# Side-chain substitutions in a minibinder against RsfS

A binder for this site on the ribosomal silencing factor RsfS from Coxiellaceae faces a mixed surface. Aromatic and aliphatic side chains lie among charges and exposed backbone, so it must cover nonpolar groups without stranding polar ones. Every structure and outcome here is a computed prediction, not a laboratory measurement.

Target sequence: MLETAALRDLALKVLDDNKAIDIKDIDVTSLTNVTDRMVVCSATSTRHANALADKLVRAMRDQGIRPLGIEGEEQGEWILVDLVNIVVHIMLPSARQFYDLEKLWRTTEQFRKEHEN

Starting binder, 76 residues: NKKKKSKKEKKKIKEQEKFLLEILRNQLKKKPPKNDELYKLYKKYLKRDVKGIIVKLFPDEDVKDIFEEVDDIVDN

The two are predicted to dock like this:
């Protein structure tokens, strides 16, 4: 339905409009075959994280898009919304800092650059 | 000449795979928080992501052995 760029832009707008903190958008198209983009943001509480996930899912549903999967809603410390071409991570700051999901992609990109030549 | 790259480049690819496995091991050295359900989700996601990286970066390689290594690292 939507292309990856339009899907990403919608997700970013929804997260920003609903006060997600420190939204990062990482292009992983050249690094993995499982998705095109990883979006990571912070929520201030488990209730805020769940509200963000709900708003995202509803906005996607309004575009005719159903998530492939949603995980972590029960605990609310880390909610993963899989939209196929993008994956959105909504995390409390402590979980985000501890798991540092961005590190895998930064390290892989550096590795790829160092070994292309 | 793409086939001729096989021996020296296969050794280089194996070294690159070894480096990616070391990145994975380093990601798992962190002591988990008390929430085992969150750590279980992390391991599941990490395993899928690393395998996706391997397929993307080494599309012409047989992934059977390295996928087993990934599983061993994450599950043990």
């Amino acid at each position: 339905m939507l292309e990856t760029a339009a899907l990403r832009d919608l997700a970013l707008k929804v997260l920003d409009d609903n006060k997600a903190i420190d939204i990062k958008d990482i292009d992983v198209t050249s690094l993995t075959n499982v998705t095109d983009r990883m979006v990571v943001c912070s929520a201030t509480s488990t209730r805020h994280a769940n509200a963000l996930a709900d708003k995202l899912v509803r906005a996607m549903r309004d575009q005719g898009i159903r998530p492939l999967g949603i995980e972590g809603e029960e605990q609310g410390e880390w909610i993963l919304v899989d939209l196929v071409n993008i994956v959105v991570h909504i995390m409390l700051p402590s979980a985000r800092q501890f798991y540092d999901l961005e590190k895998l992609w930064r390290t892989t990109e550096q590795f790829r650059k160092e070994h292309e030549n | 000449n793409k086939k001729k790259k096989s021996k020296k480049e296969k050794k280089k690819i194996k070294e690159q795979e070894k480096f990616l496995l070391e990145i994975l091991r380093n990601q798992l050295k962190k002591k988990p928080p008390k929430n085992d359900e969150l750590y279980k989700l992390y391991k599941k996601y990490l395993k899928r992501d690393v395998k996706g990286i391997i397929v993307k970066l080494f599309p012409d390689e047989d992934v059977k052995d390295i996928f087993e290594e990934v599983d061993d690292i994450v599950d043990n």

The binder meets the target through two helices and the loop between them. Each step makes a pair of substitutions in the baseline, the best design so far. Residues belong to the binder unless marked as the target's.

1. E17Q changes a helix 1 residue with no steady target contact. K30G removes a loop lysine that lies against target F98 and hydrogen-bonds to its backbone. The takeaway for this pair is that predicted binding improves greatly. G30 only grazes target F98, but Q27 gains hydrogen bonds to the backbone of target Y99 and D100, and I23 reaches target F111, while L41 and Y42 lose contacts. Glycine's flexibility may let helix 1 settle differently, though neither substitution is tested alone. Both enter the baseline.

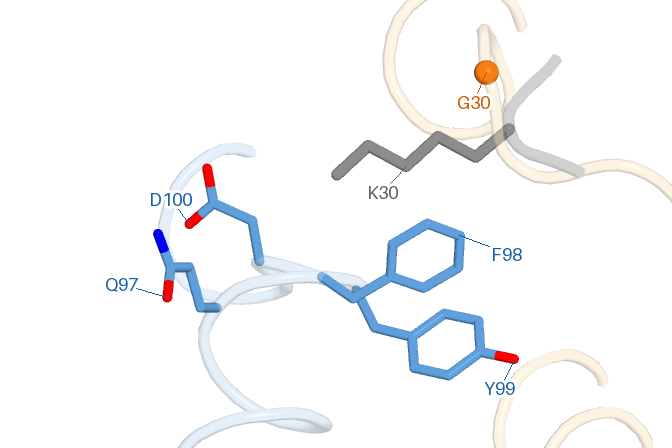
K30G beside target F98, Y99 and D100, with the old side chain gray, the new one orange and target residues blue. Throughout, dashed lines are the polar contacts of just the one model drawn; the text counts only contacts that most of the models share.

2. D49N and L57F alter helix 2, where D49 touches target W105 and L57 touches target F111 and R112. Judged against the baseline, the pair confers improved predicted binding. N49 keeps its contact, F57 adds target L31, and Q16 gains a hydrogen bond to target H115. The larger ring plausibly fills this nonpolar corner better, although removing the charge at 49 may also help. Both are carried forward.

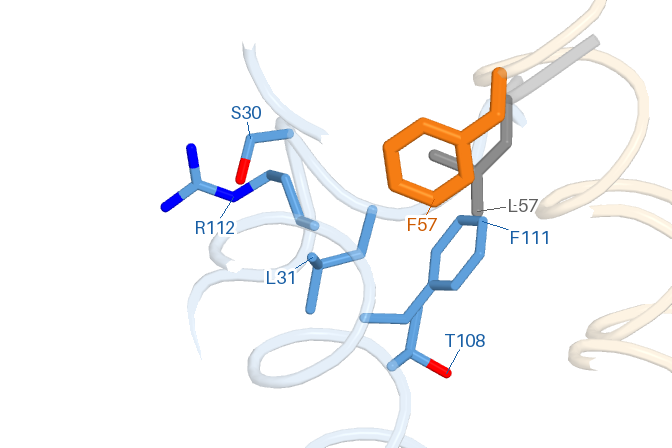
L57F with target L31, F111 and R112.

3. L41W and Y45N sit in helix 2. L41 contacts target E71 and W78, while Y45 touches target M38, W78, H89, L101 and L104 and hydrogen-bonds to target W105 and the L101 backbone. For this variant, the modelled interface binds far worse. The pose shifts, W41 meets target W78, L80 and H89, and N45 holds no steady contact. Losing such a well-connected tyrosine is a likely cause, though tryptophan's bulk may contribute. The baseline stays.

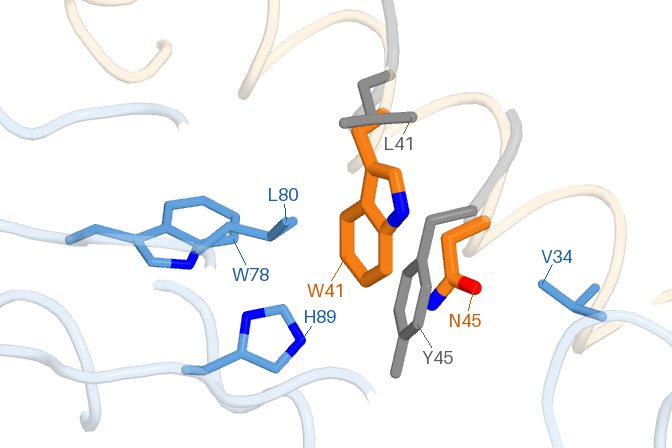
L41W and Y45N with target W78, L80 and H89, the old binder laid onto the new pose.

4. Q16M replaces a helix 1 glutamine that touches target F111 and hydrogen-bonds to target H115. K56N shortens a helix 2 lysine that runs along target S30, L31 and T32 and bonds to the target's T29 backbone. With these substitutions, the binder is expected to bind about as strongly. M16 touches both partners without the hydrogen bond, and N56 bonds to the backbone of target S30 and L31, perhaps making up for what lysine supplied. Neither is kept.

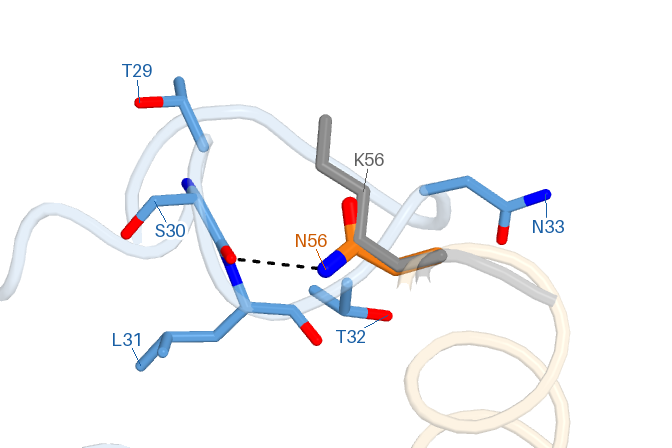
K56N along target T29, S30, L31 and T32.

5. R48L and V55D lie in helix 2. R48 touches target V34 and forms a salt bridge with target D82, while V55 rests on target N33. Against the baseline, the pair is predicted to make a poorer binder. L48 retains target V34 but cannot pair with an acid, and D55 hardly reaches target N33. Either loss could explain the decline, and both substitutions are dropped.

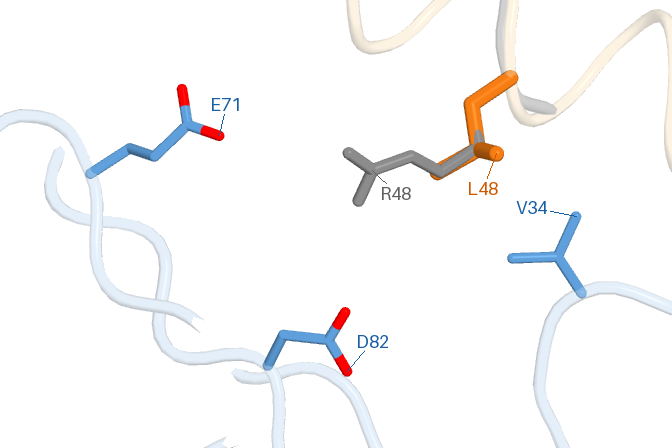
R48L near target V34 and D82.

6. E37N changes a helix 2 residue that skims target Q75, and F57E replaces the ring lying among target L31, F111 and R112. Here the takeaway is that predicted binding deteriorates. N37 contacts target Q75 more fully. E57 keeps target F111 and forms a salt bridge with target R112, but loses target L31. An exposed ion pair probably compensates poorly for aromatic packing. The baseline stands.

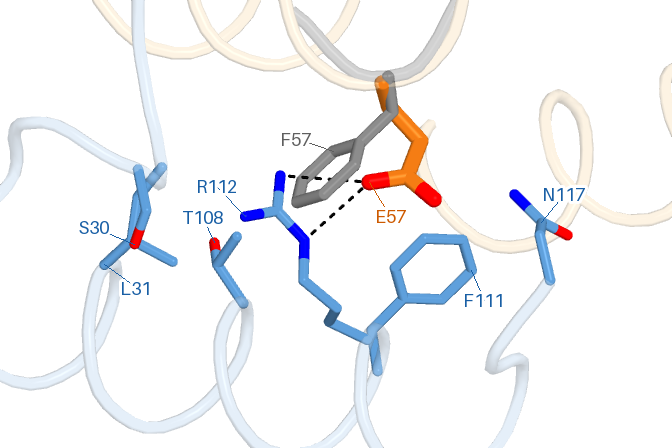
F57E with target L31, F111 and R112.

7. F19E replaces a helix 1 ring resting on target F111, and E37K reverses the charge beside target Q75. Relative to the baseline, they confer essentially no change in predicted binding. E19 still touches target F111 and hydrogen-bonds to target H115, but approaches the like charge of target E114. K37 forms a salt bridge with target E74. Gains and costs may cancel, or both positions may matter little. Neither is adopted.

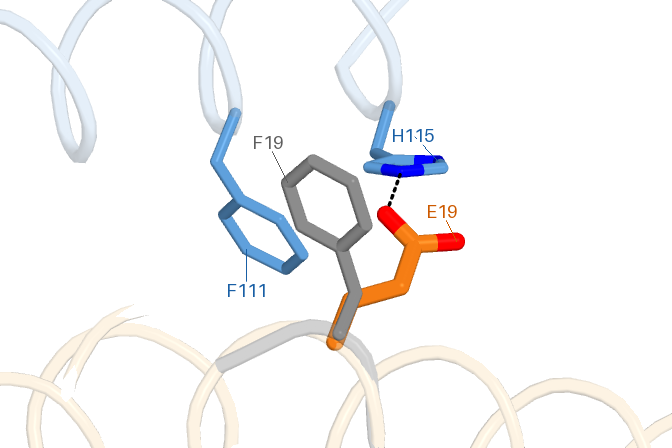
F19E beside target F111 and H115.

8. L38F enlarges a helix 2 leucine that touches target Q75, E77, W78 and Y99. It comes with K56N, at the lysine along the target's T29–T32 loop. This variant's interface is computed to bind far worse. F38 loses target Q75 and W78, while N56 bonds to the target's S30 backbone. Since K56N was tolerated in step 4, suspicion falls on L38F, whose rigid ring may not fit leucine's niche. Both are discarded.

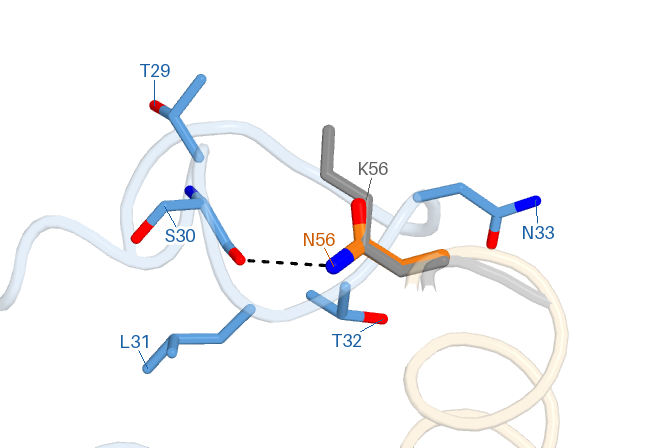
K56N against target S30, L31 and T32.

9. K31E reverses the charge of a loop lysine lying across target F98 and Y99. Y39V shrinks a helix 2 residue in faint contact with target Y99. So altered, the binder is expected to bind less strongly. V39 remains marginal, while E31 loses target Y99 and barely reaches target F98. Lysine's long, cationic chain probably suits these aromatic rings better than a carboxylate does. The baseline is retained.

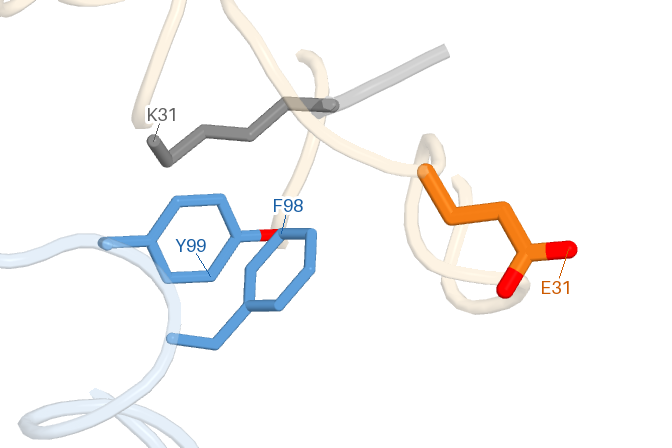
K31E beside target F98 and Y99.

10. K31R changes the same lysine on target F98 and Y99. I53N replaces a helix 2 isoleucine that nestles against target L104, W105 and T108 and bonds through its backbone to target T32. The pair is predicted to leave a far poorer binder. No reliable pose emerges, so new contacts cannot be read. Placing a polar amide in a largely hydrophobic patch is a plausible, unproven cause. Neither is kept.

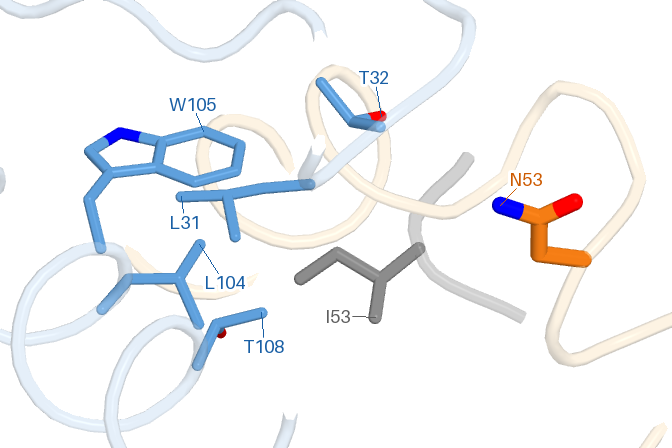
I53N near target L104, W105 and T108, the variant laid onto the earlier design's pose.

11. Y42L and K44I are in helix 2, where Y42 touches target W78, Y99 and L101, and K44 forms a salt bridge with target E71. The upshot is that predicted binding deteriorates. L42 no longer reaches target L101, and I44 only brushes target E71. Shorter reach and the missing ion pair could each be responsible. The baseline holds.

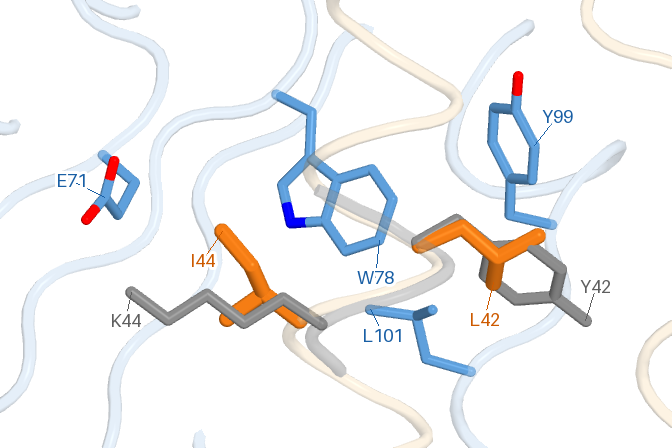
Y42L and K44I with target E71, W78, Y99 and L101.

12. Q16K and F19N change the helix 1 residues facing target F111, of which Q16 also bonds to target H115. Judged against the baseline, they leave predicted binding about the same. K16 touches only target H115, while N19 and now I23 contact target F111. With steps 4 and 7, this suggests a tolerant edge of the interface. Neither is carried forward.

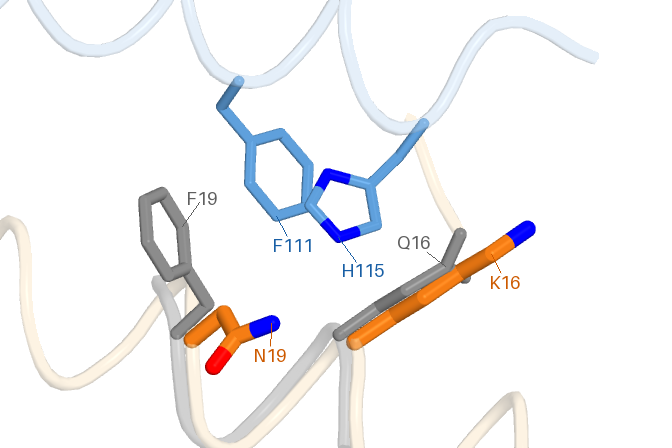
Q16K and F19N beside target F111 and H115.

13. K31R, at the lysine on target F98 and Y99, is paired with L41H, at the leucine on target E71 and W78. For this variant, the modelled interface binds worse. Both residues keep their partners and add hydrogen bonds, R31 to the target's F98 backbone and H41 to its W78 backbone. However, R31 nears positively charged target K103, and histidine may cost more to desolvate than leucine. That R31 allows a pose here points toward I53N in step 10. The baseline stays.

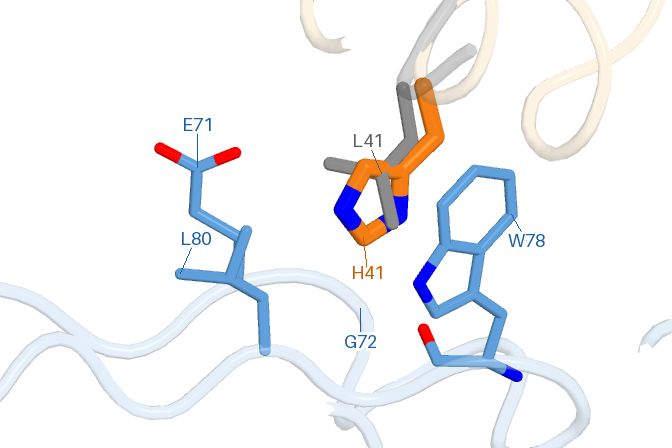
L41H with target E71, W78 and L80.

14. L41F enlarges the leucine on target E71 and W78, while F57L restores the original residue at the position contacting target L31, F111 and R112. With this pair, the binder is expected to bind far less strongly. F41 adds target G72 and L80, but L57 loses target L31, and L20 comes off target F111. The result fits a preference for phenylalanine at 57, though crowding at 41 may share the blame. Both are rejected.

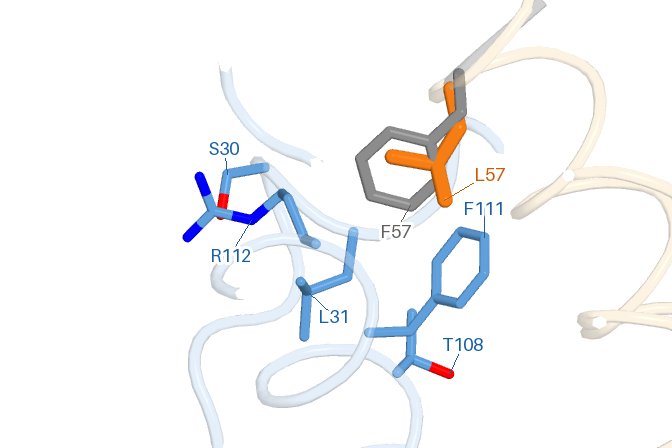
F57L with target L31, F111 and R112.

15. Q16D alters the glutamine on target F111 and H115, and Y42R replaces the tyrosine on target W78, Y99 and L101. Against the baseline, the pair is predicted to give a poorer binder. D16 preserves glutamine's contacts, whereas R42 loses target L101, as leucine did in step 11. Given the earlier tolerance at 16, losing the tyrosine is the likelier cause. The baseline is unchanged.

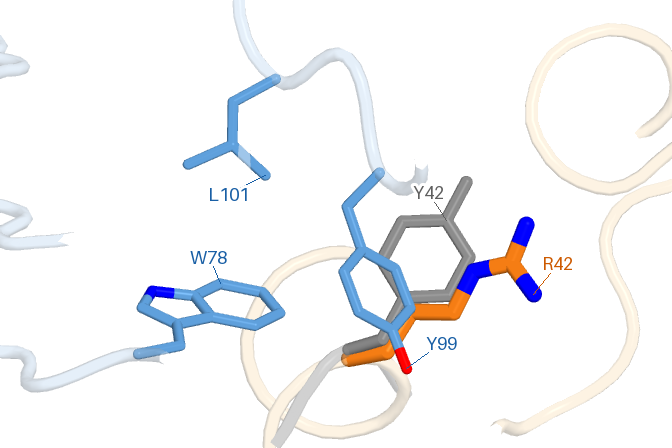
Y42R among target W78, Y99 and L101.

16. N49D returns the original acid beside target W105, and V50I enlarges a helix 2 valine that grazes target L104. The takeaway is that predicted binding declines. D49 touches target L104 and W105, and I50 stays marginal. Nearby, Y45 trades target M38, H89 and its bond to the L101 backbone for target E71 and L80. Disturbing that tyrosine may be the cost, but either substitution could cause it. Neither is kept.

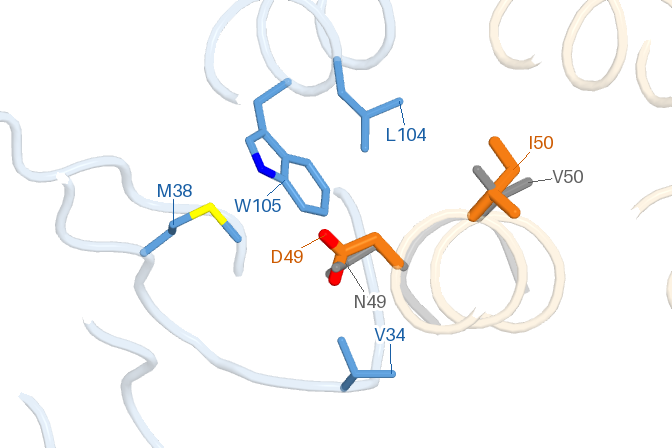
N49D and V50I near target M38, L104 and W105.

17. R48W replaces the arginine paired with target D82, and F57D replaces the ring on target L31, F111 and R112. Compared with the baseline, they confer greatly diminished predicted binding. W48 touches target V34, D82 and V87 without a salt bridge. D57 pairs with target R112 but loses target L31 and F111. As in steps 5 and 6, losing the charge at 48 or the ring at 57 appears costly. The baseline remains.

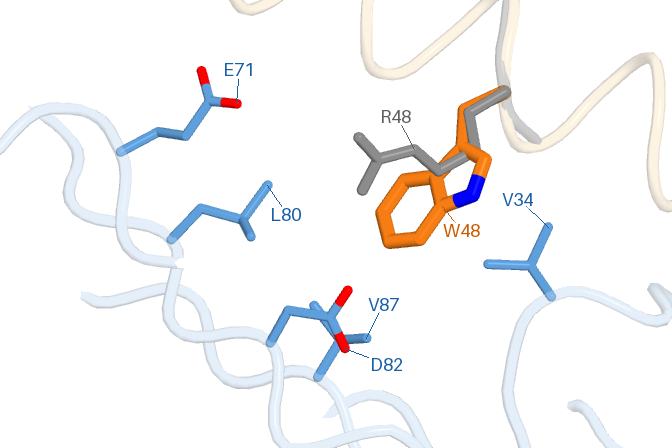
R48W with target V34, D82 and V87.

The best design is the one from step 2, carrying E17Q, K30G, D49N and L57F. Its interface is confidently modelled, and it is predicted to bind far better than the starting binder.

Final sequence: NKKKKSKKEKKKIKEQQKFLLEILRNQLKGKPPKNDELYKLYKKYLKRNVKGIIVKFFPDEDVKDIFEEVDDIVDN

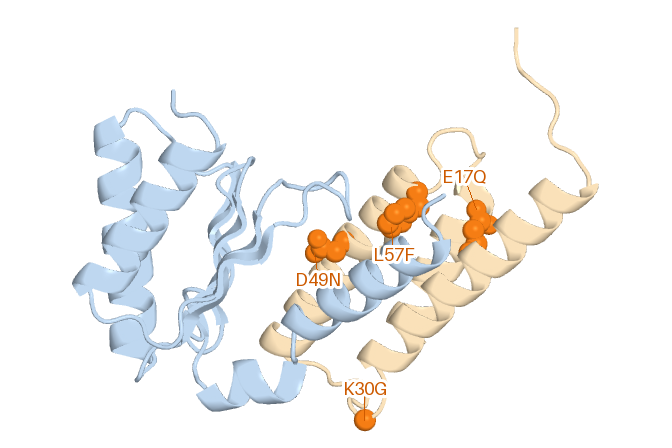
The final complex, with the target pale blue, the binder pale orange and side chains that differ from the start as orange spheres.

Because substitutions come in pairs, preferences at single positions are inferences. The predictions favor a nonpolar and aromatic core along helix 2: leucines at 38 and 41 against target W78, tyrosines at 42 and 45 reaching target L101, isoleucine at 53 on target L104 and W105, and phenylalanine at 57 between target L31 and F111. Around it, they favor K44 and R48 opposite target E71 and D82, lysine at 31 across target F98 and Y99, and the glycine at 30 and neutral amides at 17 and 49 found in the improved designs. Positions 16, 19 and 56 appear forgiving.

The predictions disfavor rings at 38 or 41, acids at 31 or 57, and small polar residues at 45 or 53. In these models, an added hydrogen bond or salt bridge does not make up for losing well-fitted packing in the core.